# Editing a nanobody against a DUF2288 domain-containing protein

The target is a DUF2288 domain-containing protein from Chromatiaceae: MTQQDPAVVDGTPLEQDDALLRAKLNQETARAPWSSLQRFFAQGKVIRVAAGLDLIETALRIARDDTAALGAAIEAGEVGPIPDAEARDWFAREAEVWALVIAPWVLVQEAGCTSGSTPTPAHG

The starting binder is a nanobody, numbered sequentially rather than by an antibody scheme: QLQLVESGGGLVQAGGSMRLSCAASRNIYLSVMGWHRQAPGKQRELVAKIKLTYTEYADSVKGRFTISRDNTKNTVYLQMNSLKVEDTAVYYCAALAPGREEPYWGQGTQVTVSS

Predicted complex (target, then binder):
Amino acid sequence: MTQQDPAVVDGTPLEQDDALLRAKLNQETARAPWSSLQRFFAQGKVIRVAAGLDLIETALRIARDDTAALGAAIEAGEVGPIPDAEARDWFAREAEVWALVIAPWVLVQEAGCTSGSTPTPAHG
Amino acid sequence: QLQLVESGGGLVQAGGSMRLSCAASRNIYLSVMGWHRQAPGKQRELVAKIKLTYTEYADSVKGRFTISRDNTKNTVYLQMNSLKVEDTAVYYCAALAPGREEPYWGQGTQVTVSS
Repeated sequence: MTQQDPAVVDGTPLEQDDALLRAKLNQETARAPWSSLQRFFAQGKVIRVAAGLDLIETALRIARDDTAALGAAIEAGEVGPIPDAEARDWFAREAEVWALVIAPWVLVQEAGCTSGSTPTPAHG
Repeated sequence: QLQLVESGGGLVQAGGSMRLSCAASRNIYLSVMGWHRQAPGKQRELVAKIKLTYTEYADSVKGRFTISRDNTKNTVYLQMNSLKVEDTAVYYCAALAPGREEPYWGQGTQVTVSS
């Protein structure tokens, strides 16, 4: 008879140590163009994590289904569907995102410019 | 553990309307929520599902049924209009929480559509 272990969900083991799960999630996070994720977006699988949040901590809470810890971010719209205007802007700018899978979701967060302080060439 | 309790079923005349409710024991916003139904002697089939703001419907119910969610009440609804005798079934609420491969299921509520 199948045994339900809190550390195992439907035969897929969850890492019980939060530090190890955090490290695994960080290893699995990839930088990708938003354009490459359009199929997932069309399928309703994308969760946007607002830029002010820690993506890995948010992913950990989602992987644990920790709705108490996520509640405020969800109510504020910081975790949830991408606003249509933001998705269009990301597409037009060919923005890159950090992407991470917590089935059935693909979590995305806009990746910042690595130089940070230099806009497009000064012309204004 | 997530518990799901369906309500709102009963007897209704063909052409009528009925709303089913599924109350969840905790927040379900990041769960994929769905309604399935099983008629006597038939396999359970998907009727409708909602994930974030996206919805999907079986062809047999498009335009007649609407799935919706009230996250403040942790409740999912199925509004069923223009009911037909072939909609007679036990309706089950399902929730697929993030990171799981198998949904949680409610116990079901009977909908009977009489001609």

Every structure and effect on binding here is a computed prediction, at best a reasonable guess, and none is measured.

## Step 1

Q: Suppose the binder takes the edits Pro98 to Phe, Arg100 to Met and Glu102 to Met. What happens to binding?

A: Predicted binding decreases sharply. All three positions lie in CDR3, where Pro98 rests against the target's Ile62, Asp65 and Trp105, Arg100 grazes the target's Ala103, and Glu102 has no lasting contact. The variant cannot be placed reliably on the target. Losing the compact, rigid proline is a plausible cause, though no edit is isolated. The starting design remains the running best.

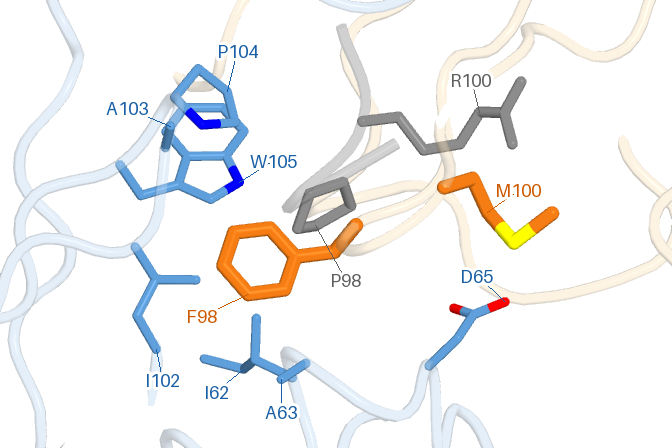
Pro98 to Phe and Arg100 to Met near target Ile62, Asp65 and Trp105, with old side chains gray, new ones orange and target residues blue. The close-ups each come from a single predicted structure, whose polar contacts are dashed; some don't hold up in repeat predictions, and the text doesn't count them.

## Step 2

Q: What is the impact of Leu30 to Trp, Lys51 to Arg and Tyr54 to Thr on this binder's binding strength?

A: Computed binding strength falls steeply, and no dependable pose emerges. Leu30, in CDR1, fits against the target's hydrophobic Ile62 and Ile74, where tryptophan may be too large. In CDR2, Lys51 hydrogen-bonds to the backbone of target Gln43 and Tyr54 brushes target Phe41, so those edits could also contribute. None is kept.

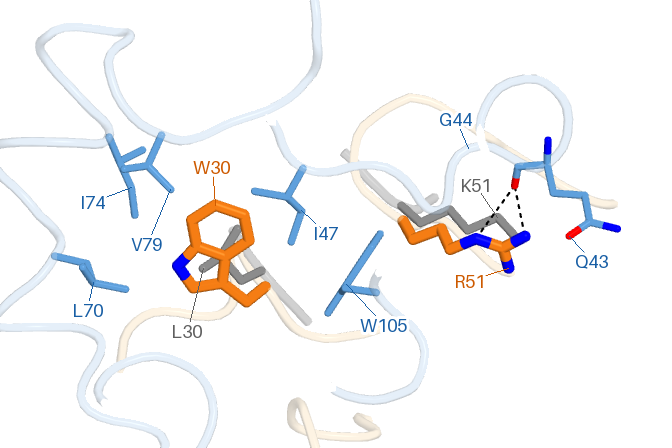
Leu30 to Trp and Lys51 to Arg near target Gln43, Ile74 and Trp105.

## Step 3

Q: Will the target be bound less tightly after the binder edit Leu52 to Met?

A: No, it is predicted to be bound about equally tightly. Methionine preserves this CDR2 position's contacts with target Gly80, Pro81 and Trp105 and also reaches Ile47. Either hydrophobic side chain seems to suit the patch, and the running best keeps leucine.

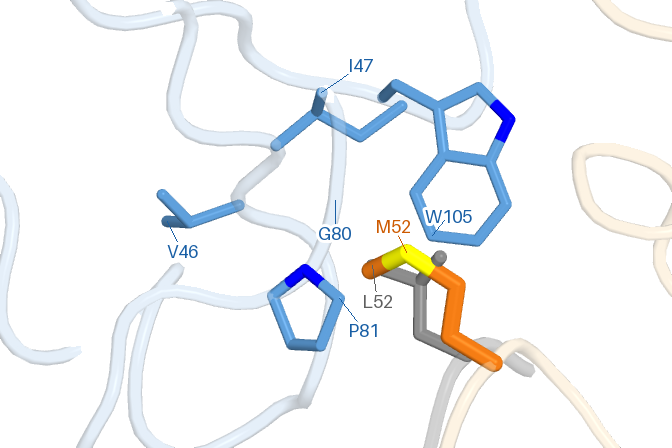
Leu52 to Met beside target Ile47, Gly80, Pro81 and Trp105.

## Step 4

Q: Is this binder improved by Ser31 to Tyr?

A: It appears so; predicted binding improves. Ser31, in CDR1, has no steady partner, whereas tyrosine lies against the target's Asp65 and hydrogen-bonds to it, probably thanks to its longer reach. The pose also shifts, letting binder Arg26 bond to the backbone of that aspartate and binder Val32 meet target Pro104. This variant becomes the running best.

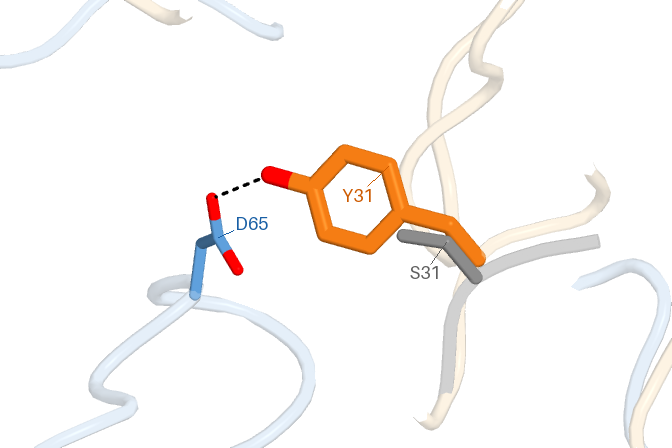
Ser31 to Tyr beside target Asp65.

## Step 5

Q: What happens to binding of the target when the binder carries Arg26 to Tyr?

A: Modelled binding deteriorates badly. Arg26, in CDR1, holds target Asp65 through a salt bridge and a hydrogen bond to its backbone. With tyrosine, the binder has no trustworthy placement, presumably because a neutral ring cannot replace the charge pairing. Arg26 stays.

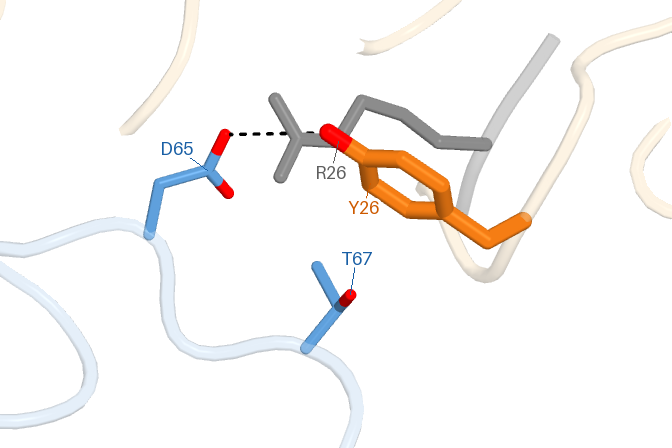
Arg26 to Tyr near target Asp65 and Thr67.

## Step 6

Q: Does Lys51 to Phe undermine what the running best already does well against the target, or build on it?

A: It severely undermines predicted binding. In the running best, binder Lys51 leans on target Trp105. Phenylalanine might seem a natural partner for tryptophan, yet the variant finds no convincing pose. A rigid ring may not fit where a flexible chain does. The edit is dropped.

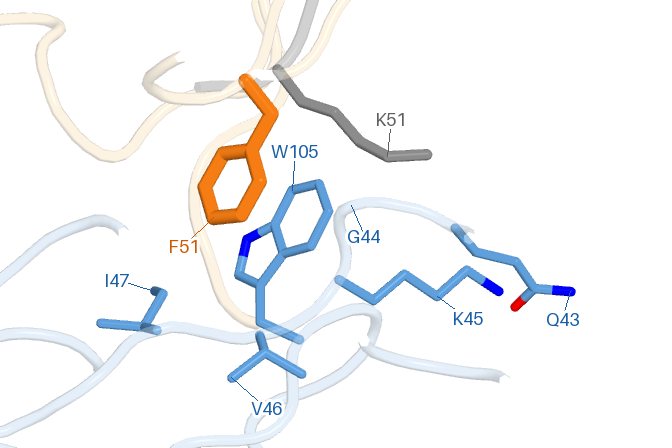
Lys51 to Phe near target Gln43, Gly44 and Trp105.

## Step 7

Q: Suppose the binder takes the edit Gly99 to Pro. What happens to binding?

A: Predicted binding decreases greatly. Gly99, in CDR3, makes a backbone-to-backbone hydrogen bond with target Ala103. Proline has no amide hydrogen to donate and restricts the loop's shape, either of which could break that pairing. The binder adopts a different pose, with Pro99 only skimming target Gly77. The running best is unchanged.

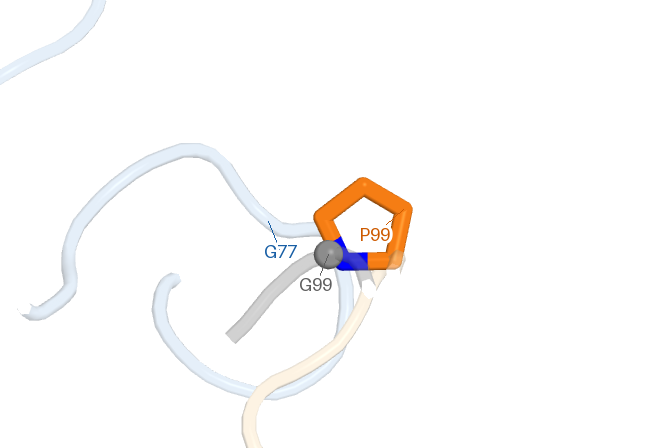
Gly99 to Pro near target Gly77, with the old binder laid onto the new pose.

## Step 8

Q: What is the impact of Arg100 to Val on this binder's binding strength?

A: Computed binding strength drops heavily, and the pose becomes uncertain. Binder Arg100 makes only glancing contact with target Ala63, so the contacts do not explain the loss. A β-branched valine might distort CDR3, or the charge might matter. Arg100 is retained.

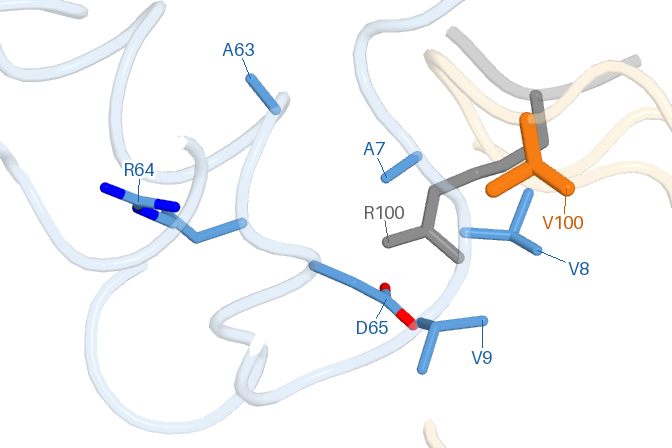
Arg100 to Val near target Val8, Ala63 and Asp65, with the variant laid onto the earlier design's pose.

## Step 9

Q: Will the target be bound less tightly after the binder edits Tyr29 to Val, Leu30 to Ile and Tyr54 to Gln?

A: Yes, far less tightly in the prediction. Val29 still meets target Ile74 and adds Pro81, Ile30 keeps leucine's contacts, and Gln54 retains target Gln43 but loses Gly44. Elsewhere, binder Tyr31 no longer rests on target Asp65, and binder Lys51 approaches the like-charged target Lys45. These indirect changes may account for the loss, but no single edit can be blamed. All are discarded.

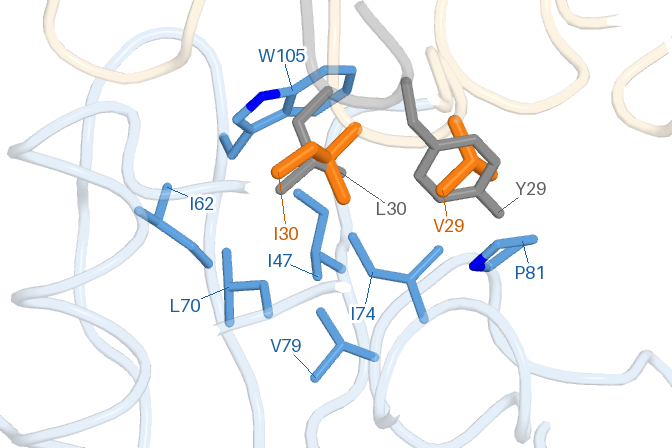
Leu30 to Ile and Tyr29 to Val near target Ile47, Ile62, Ile74 and Pro81.

## Step 10

Q: Is this binder improved by Gly99 to Tyr?

A: It appears so, with a large gain in predicted binding. Tyrosine keeps the backbone bond to target Ala103, nestles among the target's Val9, Leu14, Ala63 and Ile102, and hydrogen-bonds to its Lys24. A ring tipped with a hydroxyl seems well matched to this hydrophobic pocket with a polar edge, which glycine cannot fill. Binder Glu101 also gains a bond to the backbone of target Gly11. Tyr99 joins the running best.

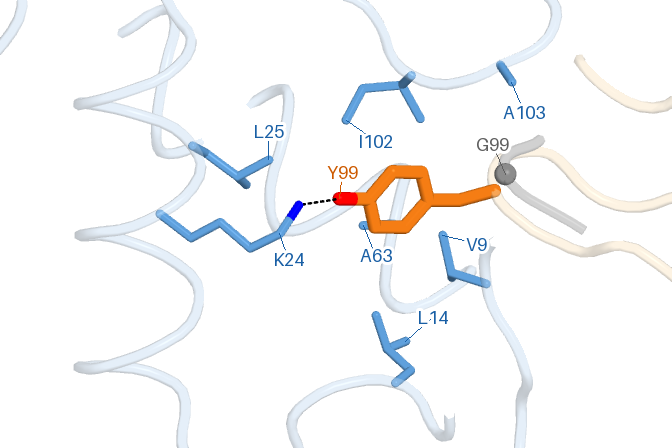
Gly99 to Tyr among target Val9, Leu14, Lys24, Ala63 and Ile102.

## Step 11

Q: What happens to binding of the target when the binder, now with Tyr99, carries Arg26 to Tyr?

A: Modelled binding again deteriorates greatly. This time there is a pose to inspect: Tyr26 hydrogen-bonds to target Asp65 and touches Thr67, but the salt bridge is gone, as is the bond from binder Glu101 to target Gly11. Together with step 5, this suggests that position 26 needs its positive charge. Arg26 stays.

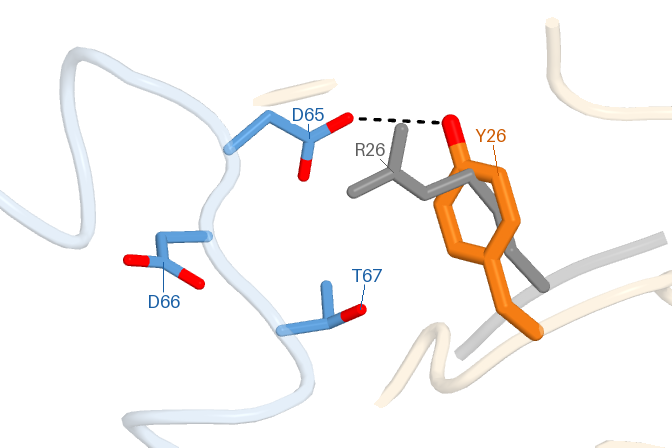
Arg26 to Tyr beside target Asp65, Asp66 and Thr67.

## Step 12

Q: Do Lys51 to Ser, Ala97 to Ser and Tyr99 to Gly undermine what the running best already does well, or build on it?

A: They greatly undermine predicted binding. Ser51 still touches target Trp105 and Ser97 remains peripheral, but Gly99 empties the pocket, keeping only its backbone bond to target Ala103. The pose shifts, and binder Arg100 and Glu101 lose hydrogen bonds. Step 10 makes the missing tyrosine the likeliest cause, while the serines cannot be judged separately. Nothing carries forward.

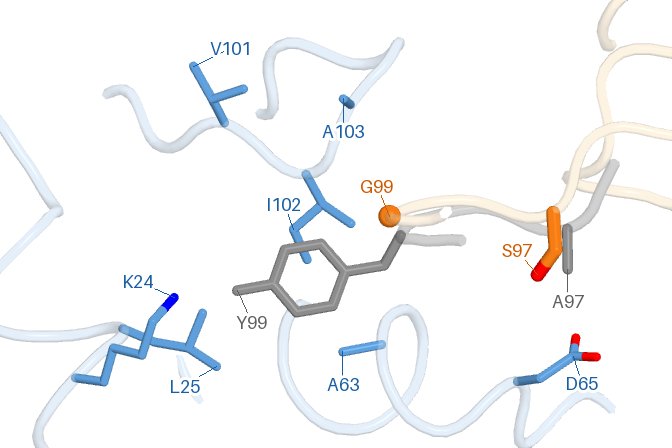
Tyr99 to Gly and Ala97 to Ser near target Lys24, Ala63, Asp65 and Ala103.

## Step 13

Q: Suppose the binder takes the edit Glu101 to Leu. What happens to binding?

A: Predicted binding decreases. Glu101, in CDR3, hydrogen-bonds to the backbone of Asp10 and Gly11 in the target's N-terminal loop, and in this variant leucine finds no stable contact. Bonds from binder Tyr99 to target Lys24 and from binder Arg100 to target Ala63 also vanish. A new contact between binder Tyr104 and target Gln4 apparently cannot compensate, and the running best stands.

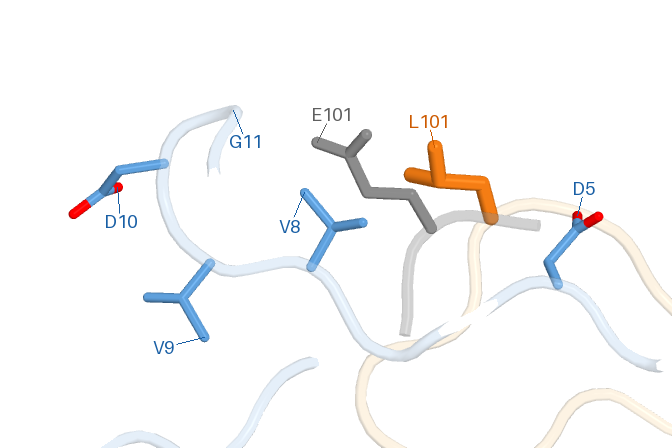
Glu101 to Leu near target Val9, Asp10 and Gly11.

## Step 14

Q: What is the impact of Tyr29 to Val, Tyr54 to His and Pro98 to Met on this binder's binding strength?

A: Computed binding strength falls sharply, leaving no reliable pose. Each CDR has a contact residue replaced: Tyr29 lies on target Ile74, Tyr54 on target Gln43 and Gly44, and Pro98 on target Ile62 and Trp105. Any of these edits could be responsible, and none is kept.

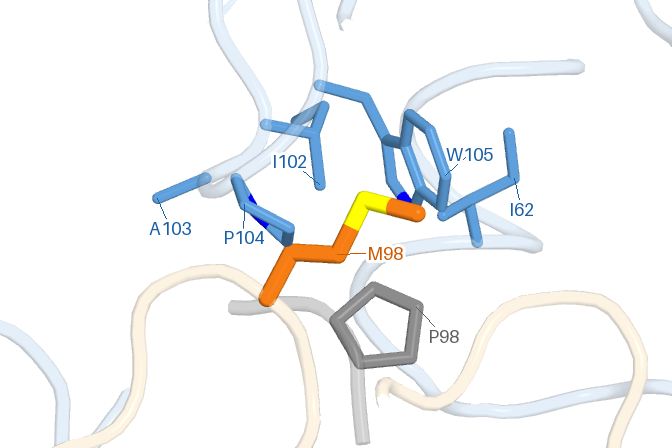
Pro98 to Met near target Ile62 and Trp105, with the variant laid onto the earlier design's pose.

## Step 15

Q: Will the target be bound less tightly after the binder edits Lys51 to Ser, Leu52 to Met and Glu101 to Leu?

A: No, it is predicted to be bound more tightly. Ser51 stays against target Trp105, Met52 adds target Gly80 to leucine's contacts, and the neighbouring Thr53 gains a hydrogen bond to the backbone of target Gly44. Leu101 now pairs backbone to backbone with target Ala7 and rests on Val9.

Alone, Met52 is neutral in step 3 and Leu101 is harmful in step 13, while Ser51 is never isolated. Perhaps the smaller serine lets CDR2 settle closer, but the credit belongs to the combination, which becomes the running best.

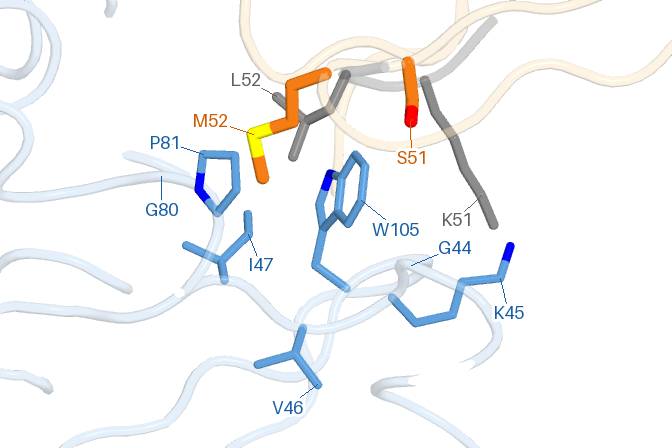
Leu52 to Met and Lys51 to Ser near target Gly44, Ile47, Gly80 and Trp105.

## Step 16

Q: Is this binder improved by Tyr29 to Ile?

A: It appears not; predicted binding worsens. Isoleucine keeps target Ile74 and adds Pro81, but binder Asn27 leaves target Thr67, binder Met52 leaves target Gly80, and binder Thr53 loses its bond to target Gly44. The local gain seems to cost fit elsewhere, so Tyr29 stays.

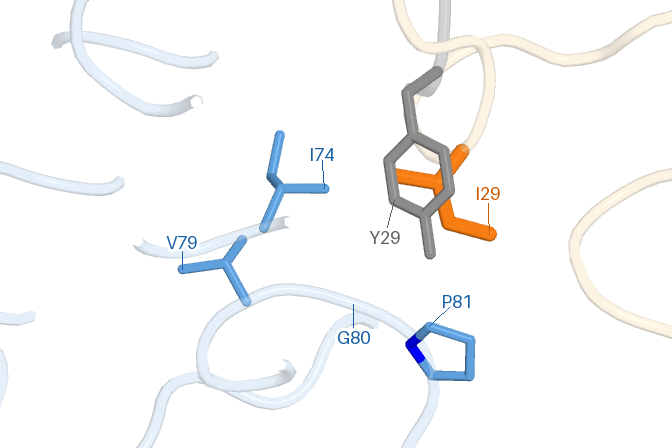
Tyr29 to Ile beside target Ile74 and Pro81.

## Step 17

Q: What happens to binding of the target when the binder carries Asn27 to His, Val32 to Leu and Met52 to Tyr?

A: Modelled binding deteriorates. In CDR1, His27 keeps the contact with target Thr67, while Leu32 loses valine's faint touch on target Pro104 and Trp105. Tyr52 misses target Ile47, and binder Leu101 slips off target Val9. A ring at position 52 may conform less well than an aliphatic chain, though the edits are not separated. The running best is unchanged.

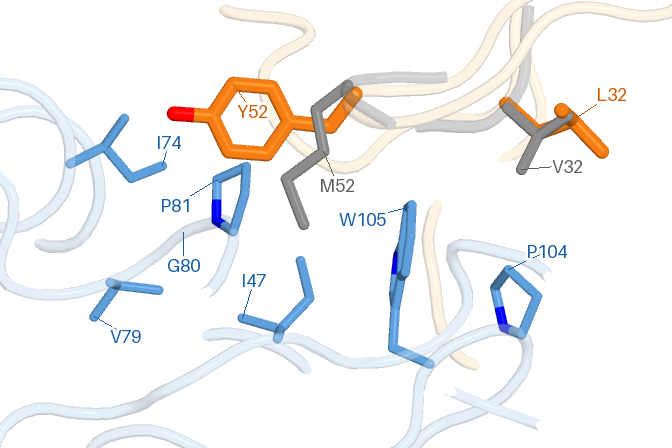
Met52 to Tyr and Val32 to Leu near target Ile47, Pro81, Pro104 and Trp105.

## What this target wants

The best design overall carries Ser31 to Tyr, Lys51 to Ser, Leu52 to Met, Gly99 to Tyr and Glu101 to Leu. It has a confidently modelled interface and is predicted to bind far better than the start.

Its sequence is: QLQLVESGGGLVQAGGSMRLSCAASRNIYLYVMGWHRQAPGKQRELVAKISMTYTEYADSVKGRFTISRDNTKNTVYLQMNSLKVEDTAVYYCAALAPYRLEPYWGQGTQVTVSS

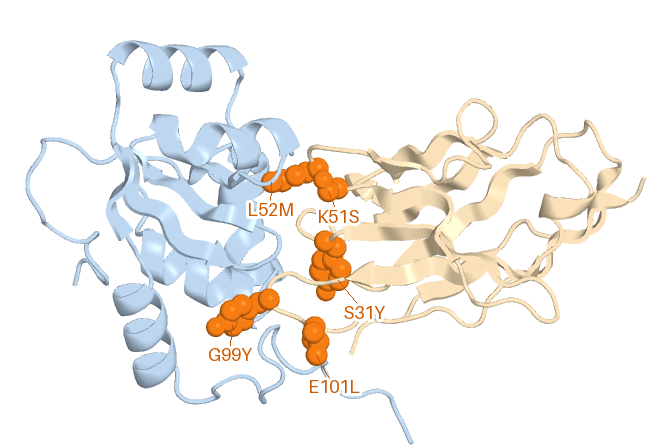
The final complex, with the target pale blue, the binder pale orange and side chains that differ from the start as orange spheres.

The predictions most clearly favor tyrosine at binder position 99, filling the pocket by target Leu14, Ala63 and Ile102 while bonding to Lys24 and the backbone of Ala103. Around target Asp65, they favor a positive arginine at binder position 26 and a hydrogen-bonding tyrosine at 31.

Across the target's hydrophobic Ile47, Ile62, Ile74, Pro81 and Trp105, they favor binder Tyr29 and a flexible aliphatic residue at 52. Binder Leu30, Tyr54 and Pro98 also look worth keeping, although they are only edited in groups. A small serine at 51 and a leucine at 101, lying along the target's N-terminal loop, are favored in combination with Met52.

The predictions disfavor tyrosine at binder position 26, isoleucine at 29, phenylalanine at 51, proline or glycine at 99, valine at 100, and leucine at 101 without its accompanying edits. They also warn against gaining a local contact at the expense of hydrogen bonds elsewhere in the interface.